User: The target is thiopurine S-methyltransferase from Saprolegniaceae.

Target sequence: MALRRSWHRPALGARGFFDKVGRDWETAWTQQVTPWELQGVNPSFVEGLAHVEKRGGRALVPGCGSGYDILHLQKQGWAATGLDISPTAVAKARAVVGDNVRVTDFFNYSEPEPFDLVYDYLFFAAIEPEMRGRAAAQFKALLHPTSGVLLTLLFPYVAEHGAMRKAGPPYELSLQDYKAILEPAGLTLQATIEPSNSIKPRRGRELLAIWGCTVTAS

Starting binder: MNKEVIDLIKDFLKRIDELEEKDISDDEFEEKGEKIVDEFEEKLEKAEKKHGMKNILEYFMWQWGTGSDLSAEDYVEEYDEFQEKKKQ

A model of the two together, with the target as the first chain:
């Protein structure tokens, strides 16, 4: 571990952003202050999806932003649905992928048919710690109870357990913190992949993890 | 590439690195770090307006804050590529 004080850096980096937009994602989108956007599919997501055994079905992307990851899912044969709380983000995503993107609060979203795949990217980096258990329960409830898969792209990734309790947002994300949140909800780690082609600014700061559903006794 | 913006980012990165090497409390680091950021934001916002590099401050601070470890030149190159993609 370097002498660097990692918890200060995220707080210092995010200060100007939050001074401009507060904690209001629609304001970020209307003011075009969206530095997390890639203007294309994340190559680490492309790599992660290739490791998911199922090759199609129903997929969900919460916090879908501009929708490029949804476009990739569609090209790979998935019936993909996007959610974002920002109406401006949804309008941009619809221009990219068409009509299966909804203005919706992920925490209040329900669907009669389960999803075969849910993709989590940047969501845990953005939400307050007390919401994490609800997010995990929501992922589990939306997934098919025996065959559903959660694909998570941890960014900003760090190896240090407890990183998700430090200053944020954005929170630094660790695999052990994810396990502590997801496993009690019935989501079991099946694989990890260190991305081989992260974009240059993100090298070494991304981790892919694949989580399966455990059958829960009532 | 914009030399003034590159030089501002170089100065910021150098000042943060020097602060990180000091044997000081977390509270003192946060206080001094915030002052370094204040000064940098002021200068970079002026350079942004002067050179038309919209949102270079928010772009850089996000990449740096989320753990990127690039040279100042690479940050500006990646910003330029990010902006080119938005135009397409």
């Amino acid at each position: 571990m370097a002498l660097r004080r990692s918890w200060h850096r995220p707080a210092l980096g995010a200060r100007g952003f939050f001074d401009k937009v507060g904690r209001d994602w629609e304001t970020a989108w209307t003011q075009q202050v969206t530095p997390w956007e890639l203007q294309g599919v994340n190559p680490s997501f492309v790599e992660g999806l290739a490791h998911v055994e199922k090759r199609g079905g129903r997929a969900l992307v919460p916090g879908c932003g501009s929708g490029y990851d949804i476009l990739h899912l569609q090209k790979q044969g998935w019936a993909a649905t996007g959610l974002d709380i920002s109406p401006t983000a949804v309008a941009k995503a619809r221009a990219v992928v068409g009509d299966n993107v909804r203005v919706t609060d992920f925490f209040n979203y329900s669907e009669p048919e389960p999803f075969d795949l849910v993709y989590d990217y940047l969501f845990f980096a953005a939400i307050e710690p007390e919401m994490r258990g609800r997010a995990a329960a929501q992922f589990k409830a939306l997934l098919h109870p025996t065959s559903g898969v959660l694909l998570t792209l941890l960014f900003p990734y760090v190896a240090e357990h407890g990183a998700m309790r430090k200053a944020g947002p954005p929170y630094e994300l660790s695999l052990q913190d994810y396990k502590a949140i997801l496993e009690p909800a019935g989501l079991t780690l099946q694989a990890t992949i260190e991305p081989s082609n992260s974009i240059k600014p993100r090298r070494g700061r991304e981790l892919l993890a694949i989580w399966g559903c455990t059958v829960t006794a009532s | 590439m914009n030399k003034e913006v590159i030089d501002l980012i170089k100065d910021f990165l150098k000042r943060i690195d020097e602060l990180e090497e000091k044997d000081i409390s977390d509270d003192e680091f946060e206080e001094k770090g915030e002052k370094i950021v204040d000064e940098f934001e002021e200068k970079l916002e002026k350079a942004e307006k002067k050179h038309g590099m919209k949102n270079i401050l928010e772009y850089f601070m996000w990449q740096w804050g989320t753990g990127s470890d690039l040279s100042a030149e690479d940050y500006v190159e990646e910003y330029d590529e990010f902006q080119e993609k938005k135009k397409q």

Expert: All structures and binding effects here come from computation rather than measurement.

User: What happens with phenylalanine in place of the binder's Asp26, arginine for Phe29 and methionine for Glu77? In helix 2, Asp26 pairs with target Arg5, and Phe29 rests on Arg5 and His8; Glu77 grazes target Lys200.

Expert: The modelled interaction gets weaker. Phe26 touches target His8, Arg29 turns to Trp7, and Met77 finds no partner. Losing the hold on target Arg5, including its salt bridge, probably contributes.

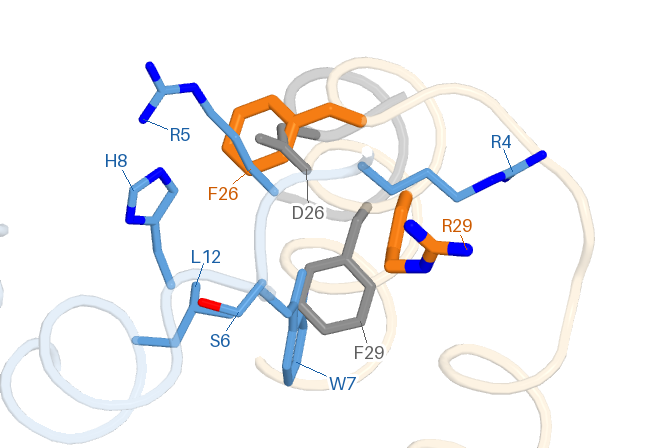
Phe26 and Arg29 near target Arg5, Trp7 and His8, with old side chains gray, new ones orange and the target blue. Dashes in these pictures mark polar contacts in a single prediction; the text counts only contacts that most of the models share.

User: How about serine for Phe29, tyrosine for Asn55 and isoleucine for Tyr59? Loop residue Asn55 hydrogen-bonds to the backbone of target Gln32, and Tyr59, in helix 3, skims Pro35 and Pro201.

Expert: This variant is far inferior by the score. Tyr55 bonds to target Gln31 instead, Ser29 hardly reaches Arg5, and Ile59 has no lasting contact. Removing the aromatic rings at 29 and 59 may cost packing.

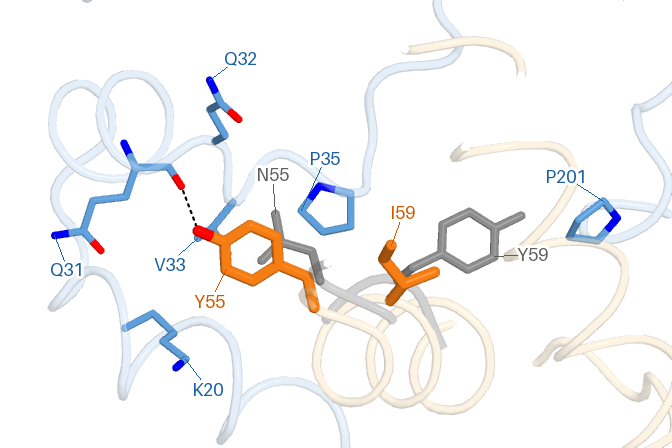
Tyr55 and Ile59 with target Gln31, Gln32, Val33 and Pro35.

User: And tyrosine for Gln63, alanine for Thr66 and histidine for Phe82? In helix 3, Gln63 brushes target Pro35 and Pro201, while Thr66 meets Phe155 and Pro156. Phe82, in helix 4, lightly touches target Thr34, Glu37 and Gln39.

Expert: These mutations are predicted to strengthen binding, and the variant becomes the parent sequence. Tyr63 nestles among target Pro35, Phe155 and Pro201, hydrogen-bonding to Arg202 and the Pro35 backbone. His82 engages Pro35 and the Glu37 backbone, and Ala66 keeps threonine's contacts. Rings with polar groups seem to suit these loops, where proline faces lie beside exposed backbone.

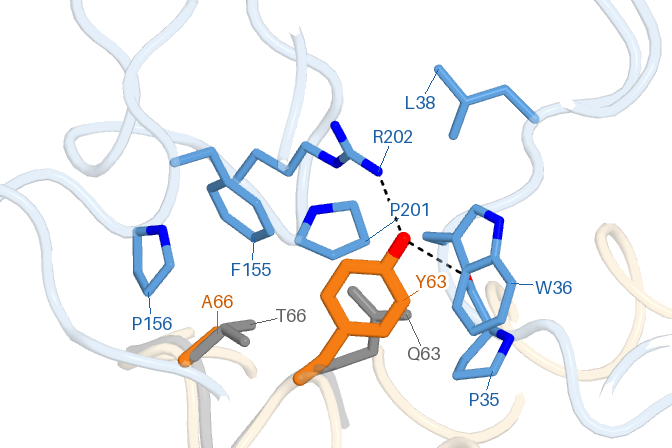
Tyr63 and Ala66 among target Pro35, Phe155, Pro156, Pro201 and Arg202.

User: What about phenylalanine for Glu41 and arginine for both Glu78 and Lys85? Glu41, in helix 2, forms a salt bridge with target Arg15. In helix 4, Glu78 lies against target Lys200 and Pro201, and Lys85 against Gln39.

Expert: The variant is less likely to bind, by the model, and docks differently. Phe41 has no steady partner, and both arginines settle near target Gln32. Removing acids that face positive residues may disfavor the original placement.

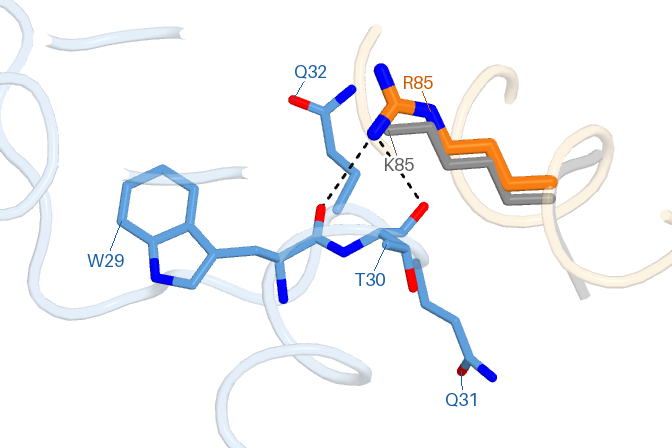
Arg85 near target Trp29, Thr30, Gln31 and Gln32, with the old binder laid onto the new pose.

User: Suppose asparagine replaces Asp26, aspartate replaces Glu78 and valine replaces Lys85. In the parent sequence, these touch target Trp7, Lys200 with Pro201, and Gln39, respectively.

Expert: Predicted binding weakens. Asn26 stays on target Trp7, but Asp78 keeps only Pro201 and Val85 loses Gln39. Binder Tyr59 and Tyr63 also leave target Pro35. The shorter helix 4 side chains may lack the necessary reach.

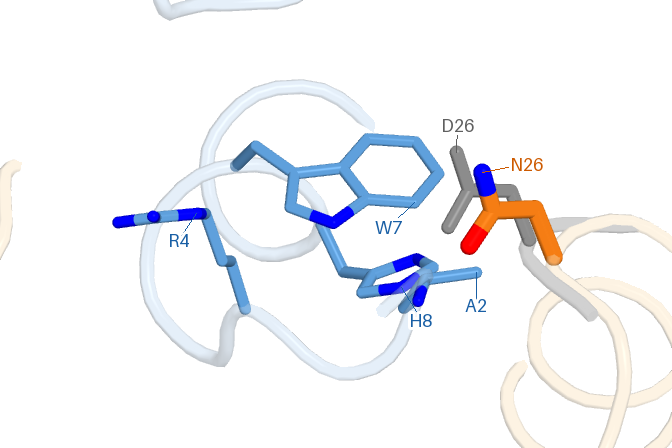
Asn26 beside target Arg4, Trp7 and His8.

User: What of lysine for Glu20, histidine for Val37 and asparagine for Ser68? Helix 1's Glu20 grazes target Arg5, helix 2's Val37 meets Leu12 and Arg15, and loop residue Ser68 bonds to Arg9 and Pro201.

Expert: The score is about level, so the parent sequence stays. Asn68 bonds to the target backbone at Lys200, Pro201 and Arg203, but His37 keeps only Leu12, and Lys20 approaches the like-charged Arg9. Gains and losses may cancel.

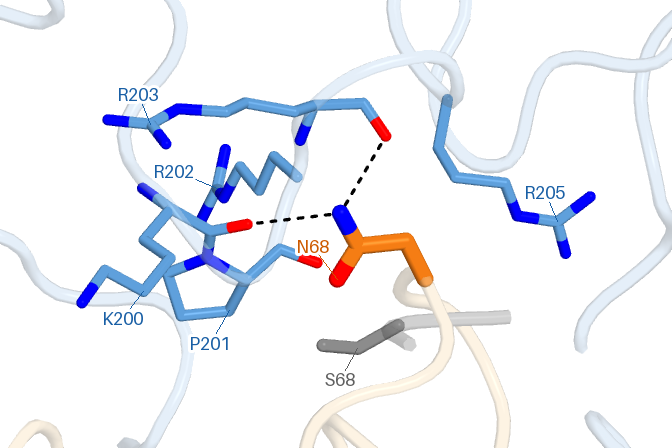
Asn68 alongside target Lys200, Pro201 and Arg203.

User: How does serine for Gly65 fare, with threonine for Ala66 and lysine for His82? Gly65, in helix 3, skims target Arg9, Pro10 and Gly13. Ala66 contacts Phe155, Pro156 and Arg205, and His82 holds Pro35 and Glu37.

Expert: It is inferior by the score. Ser65 touches target Gly13, Thr66 keeps alanine's partners, and Lys82 bonds to the backbone of Thr34, Pro35 and Glu37. However, binder residues 59, 63 and 82 all stop nestling against target Pro35, which may outweigh the new hydrogen bonds.

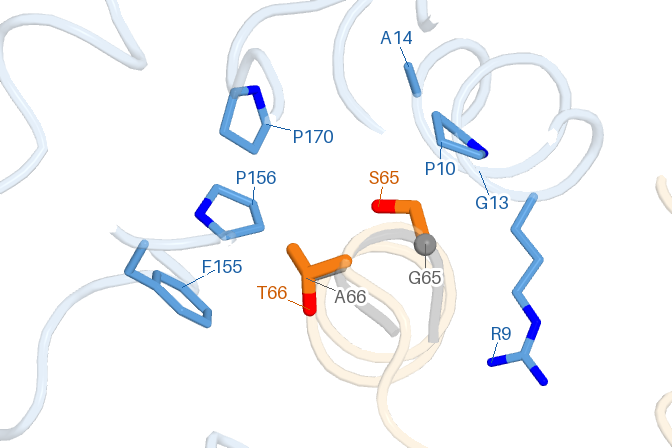
Ser65 and Thr66 near target Gly13, Phe155 and Pro156.

User: Consider threonine for Ala66 with glutamine for Glu58 and glutamate for Lys86. Glu58, in helix 3, pairs with target Lys20 and touches Val33; Lys86, in helix 4, reaches Gln32 and Gln39.

Expert: Predicted binding is essentially unchanged. Gln58 trades the salt bridge for contact with target Phe17, Lys20 and Val33, and Glu86 bonds to Thr34. Thr66 loses the bond to target Arg205 but appears tolerable, suggesting that serine or lysine mattered more in the previous variant.

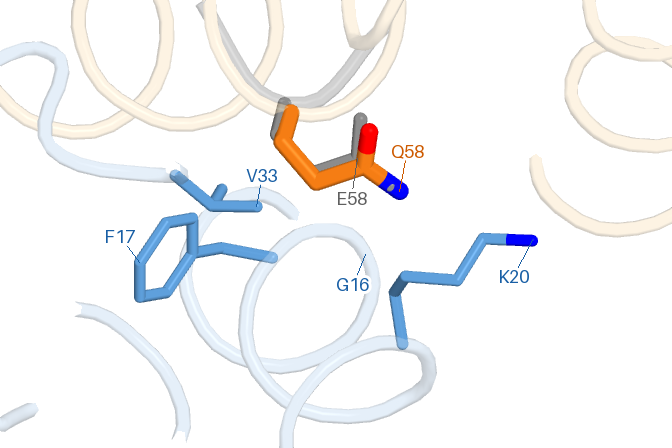
Gln58 among target Phe17, Lys20 and Val33.

User: What about phenylalanine for Trp62, arginine for Lys85 and methionine for Lys86? Trp62, in helix 3, sits on target Pro35 and Trp36. Both lysines touch Gln39, and Lys86 also bonds to Gln32.

Expert: The modelled interaction gets stronger, making this the parent sequence. Phe62 keeps tryptophan's partners and adds target Phe155. Arg85 bonds to the backbone of target Leu38, Met86 stays on Gln39, and binder Asp74 pairs with target Lys200. The smaller ring may fit this aromatic patch better, though no mutation is tested alone.

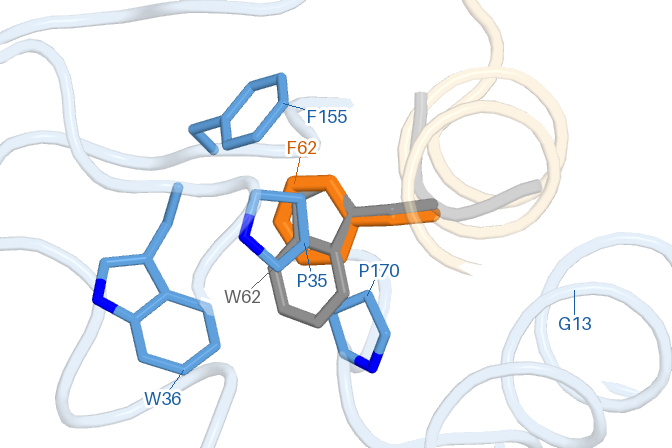
Phe62 against target Pro35, Trp36 and Phe155.

User: And arginine for Lys10, glycine for Asp23 and arginine for Glu41? Lys10, in helix 1, and loop residue Asp23 have no stable target contacts. Glu41 pairs with target Arg15 but lies near the like-charged Asp19.

Expert: By the model, it is about as likely to bind, and the parent sequence stands. Arg10 remains unengaged and Gly23 brushes target Arg4. Arg41 pairs with target Asp19 while facing Arg15, so either charge apparently meets both attraction and repulsion here.

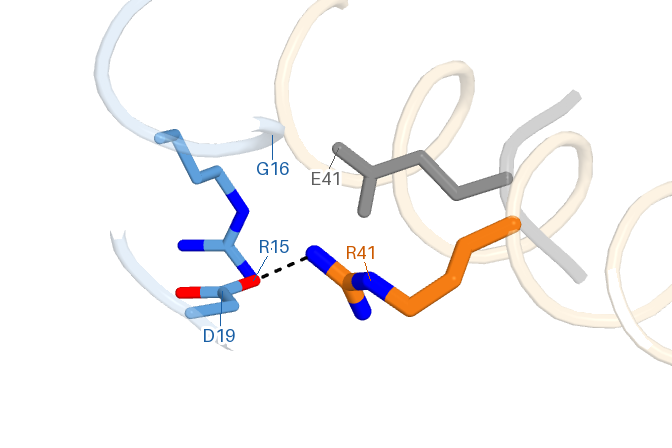
Arg41 near target Arg15 and Asp19.

User: What if tyrosine replaces Glu41, Phe62 and Leu70? Glu41 pairs with target Arg15, Phe62 contacts Pro35, Trp36 and Phe155, and loop residue Leu70 leans on Lys200 and Pro201.

Expert: The modelled interaction gets much weaker. Tyr41 exchanges the salt bridge for backbone bonds to target Arg15 and Gly16, Tyr62 keeps the same neighbors, and Tyr70 adds a bond to Lys200. The contacts hardly explain so large a drop, although burying an unpaired hydroxyl at 62 could be costly.

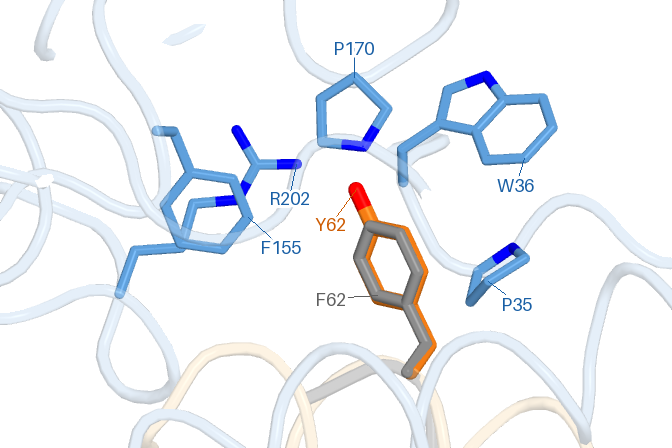
Tyr62 with target Pro35, Trp36 and Phe155.

User: How about arginine for Asp38, tryptophan for Met61 and valine for Phe62? Asp38, in helix 2, pairs with target Arg15. Met61, in helix 3, covers Gly13, and Phe62 lies on Pro35, Trp36 and Phe155.

Expert: This variant is predicted to weaken binding. Trp61 extends to target Gly16, but Val62 touches only Phe17 and Pro35. Arg38 finds no partner, and binder Glu41 also loses its salt bridge to target Arg15. Both the lost charge pairing and the lost aromatic contact are plausible causes.

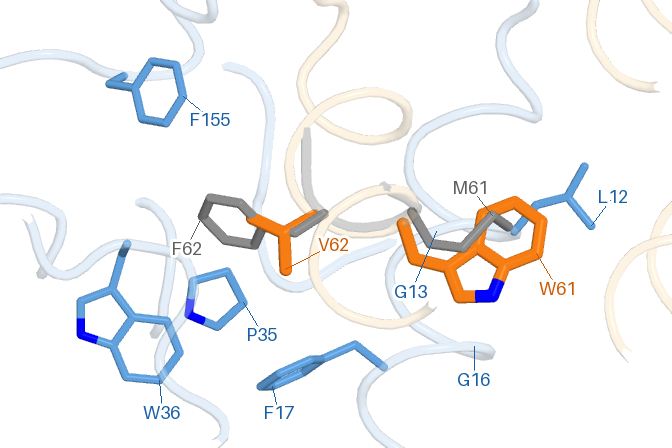
Trp61 and Val62 near target Gly13, Gly16, Phe17 and Pro35.

User: Take glutamine for Ile24, with phenylalanine for both Asn55 and Tyr63. Loop residue Ile24 makes a backbone bond with target Arg5, Asn55 bonds to Lys20 and Gln32, and Tyr63 bonds to Pro35 and Arg202.

Expert: The model makes it far less likely to bind, and the pose changes. Gln24 and Phe55 lose their target contacts, while Phe63 lands on target Pro10 and Ala11. Phenylalanine cannot supply the side-chain hydrogen bonds of asparagine or tyrosine, which may help position the binder.

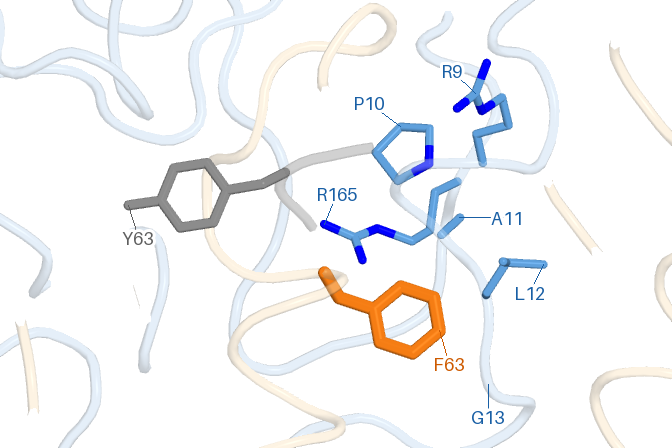
Phe63 near target Pro10 and Ala11, with the old binder laid onto the new pose.

User: What about glutamine for both Glu58 and Tyr63, plus lysine for Arg85? Glu58 touches target Lys20 and Val33, Tyr63 sits among Pro35, Phe155 and Pro201, and Arg85 reaches Leu38 and Gln39.

Expert: It is inferior by the score. Gln58 contacts target Gly16, Phe17 and Val33, Gln63 only skims the prolines, and Lys85 loses the Leu38 bond. Since Gln58 appeared in an earlier neutral variant, the reversions at 63 and 85 are the likelier causes.

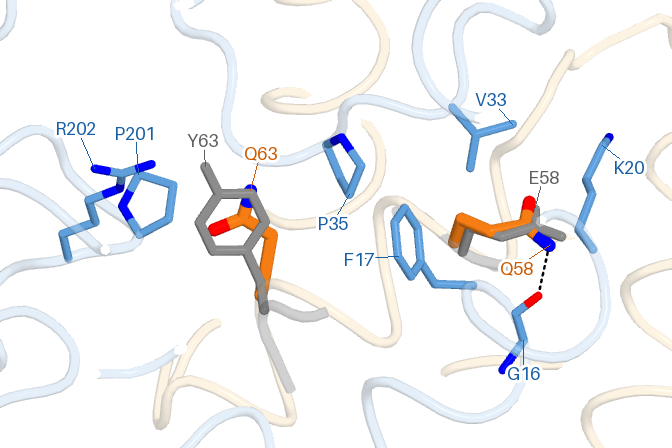
Gln58 and Gln63 with target Phe17, Val33, Pro35 and Pro201.

User: And tyrosine for Ser25, lysine for Gly33 and isoleucine for Gly65? Loop residue Ser25 grazes target Arg5, helix 2's Gly33 grazes Trp7, and Gly65 lies near Arg9, Pro10 and Gly13.

Expert: The modelled interaction holds about steady, so the parent sequence remains. The pose shifts, with Tyr25 on target Trp7, Lys33 on Leu12, and Ile65 reaching Arg165 and Pro170. Lost contacts with target Arg5 and His8 may offset these gains.

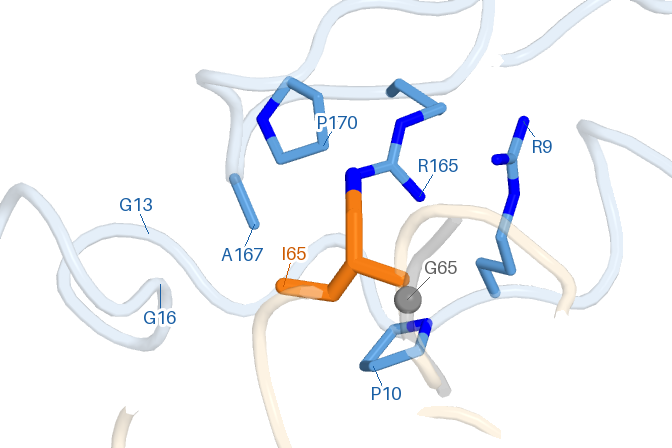
Ile65 with target Gly13, Arg165 and Pro170.

User: Which design is best overall, and what does this target want?

Expert: The best predicted binder adds Phe62, Tyr63, Ala66, His82, Arg85 and Met86 to the starting design: MNKEVIDLIKDFLKRIDELEEKDISDDEFEEKGEKIVDEFEEKLEKAEKKHGMKNILEYFMFYWGAGSDLSAEDYVEEYDEHQERMKQ

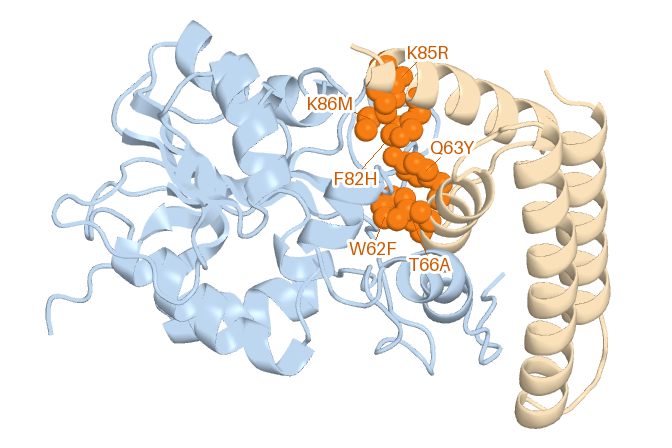
The final complex, with the target pale blue, the binder pale orange and changed side chains as orange spheres.

The predictions favor an aromatic center in helix 3: phenylalanine at 62 against target Pro35, Trp36 and Phe155, and tyrosine at 63 for both proline contact and hydrogen bonding. Binder Tyr59 and His82 also surround target Pro35, Trp64 covers Arg9, Leu12 and Gly13, and alanine or threonine suits 66.

Around that center, they favor binder Phe29 near target Arg5, Asp38 toward Arg15, either charge at 41, and Asn55 bonding to Lys20 and Gln32. In helix 4, they favor acids near target Lys200 and a long side chain at 85, such as arginine, reaching Leu38 and Gln39.

They suggest avoiding aromatic residues at 41 and 55, valine or tyrosine at 62, and changes that loosen the grip on target Pro35. Because mutations come in groups, each of these preferences is an inference.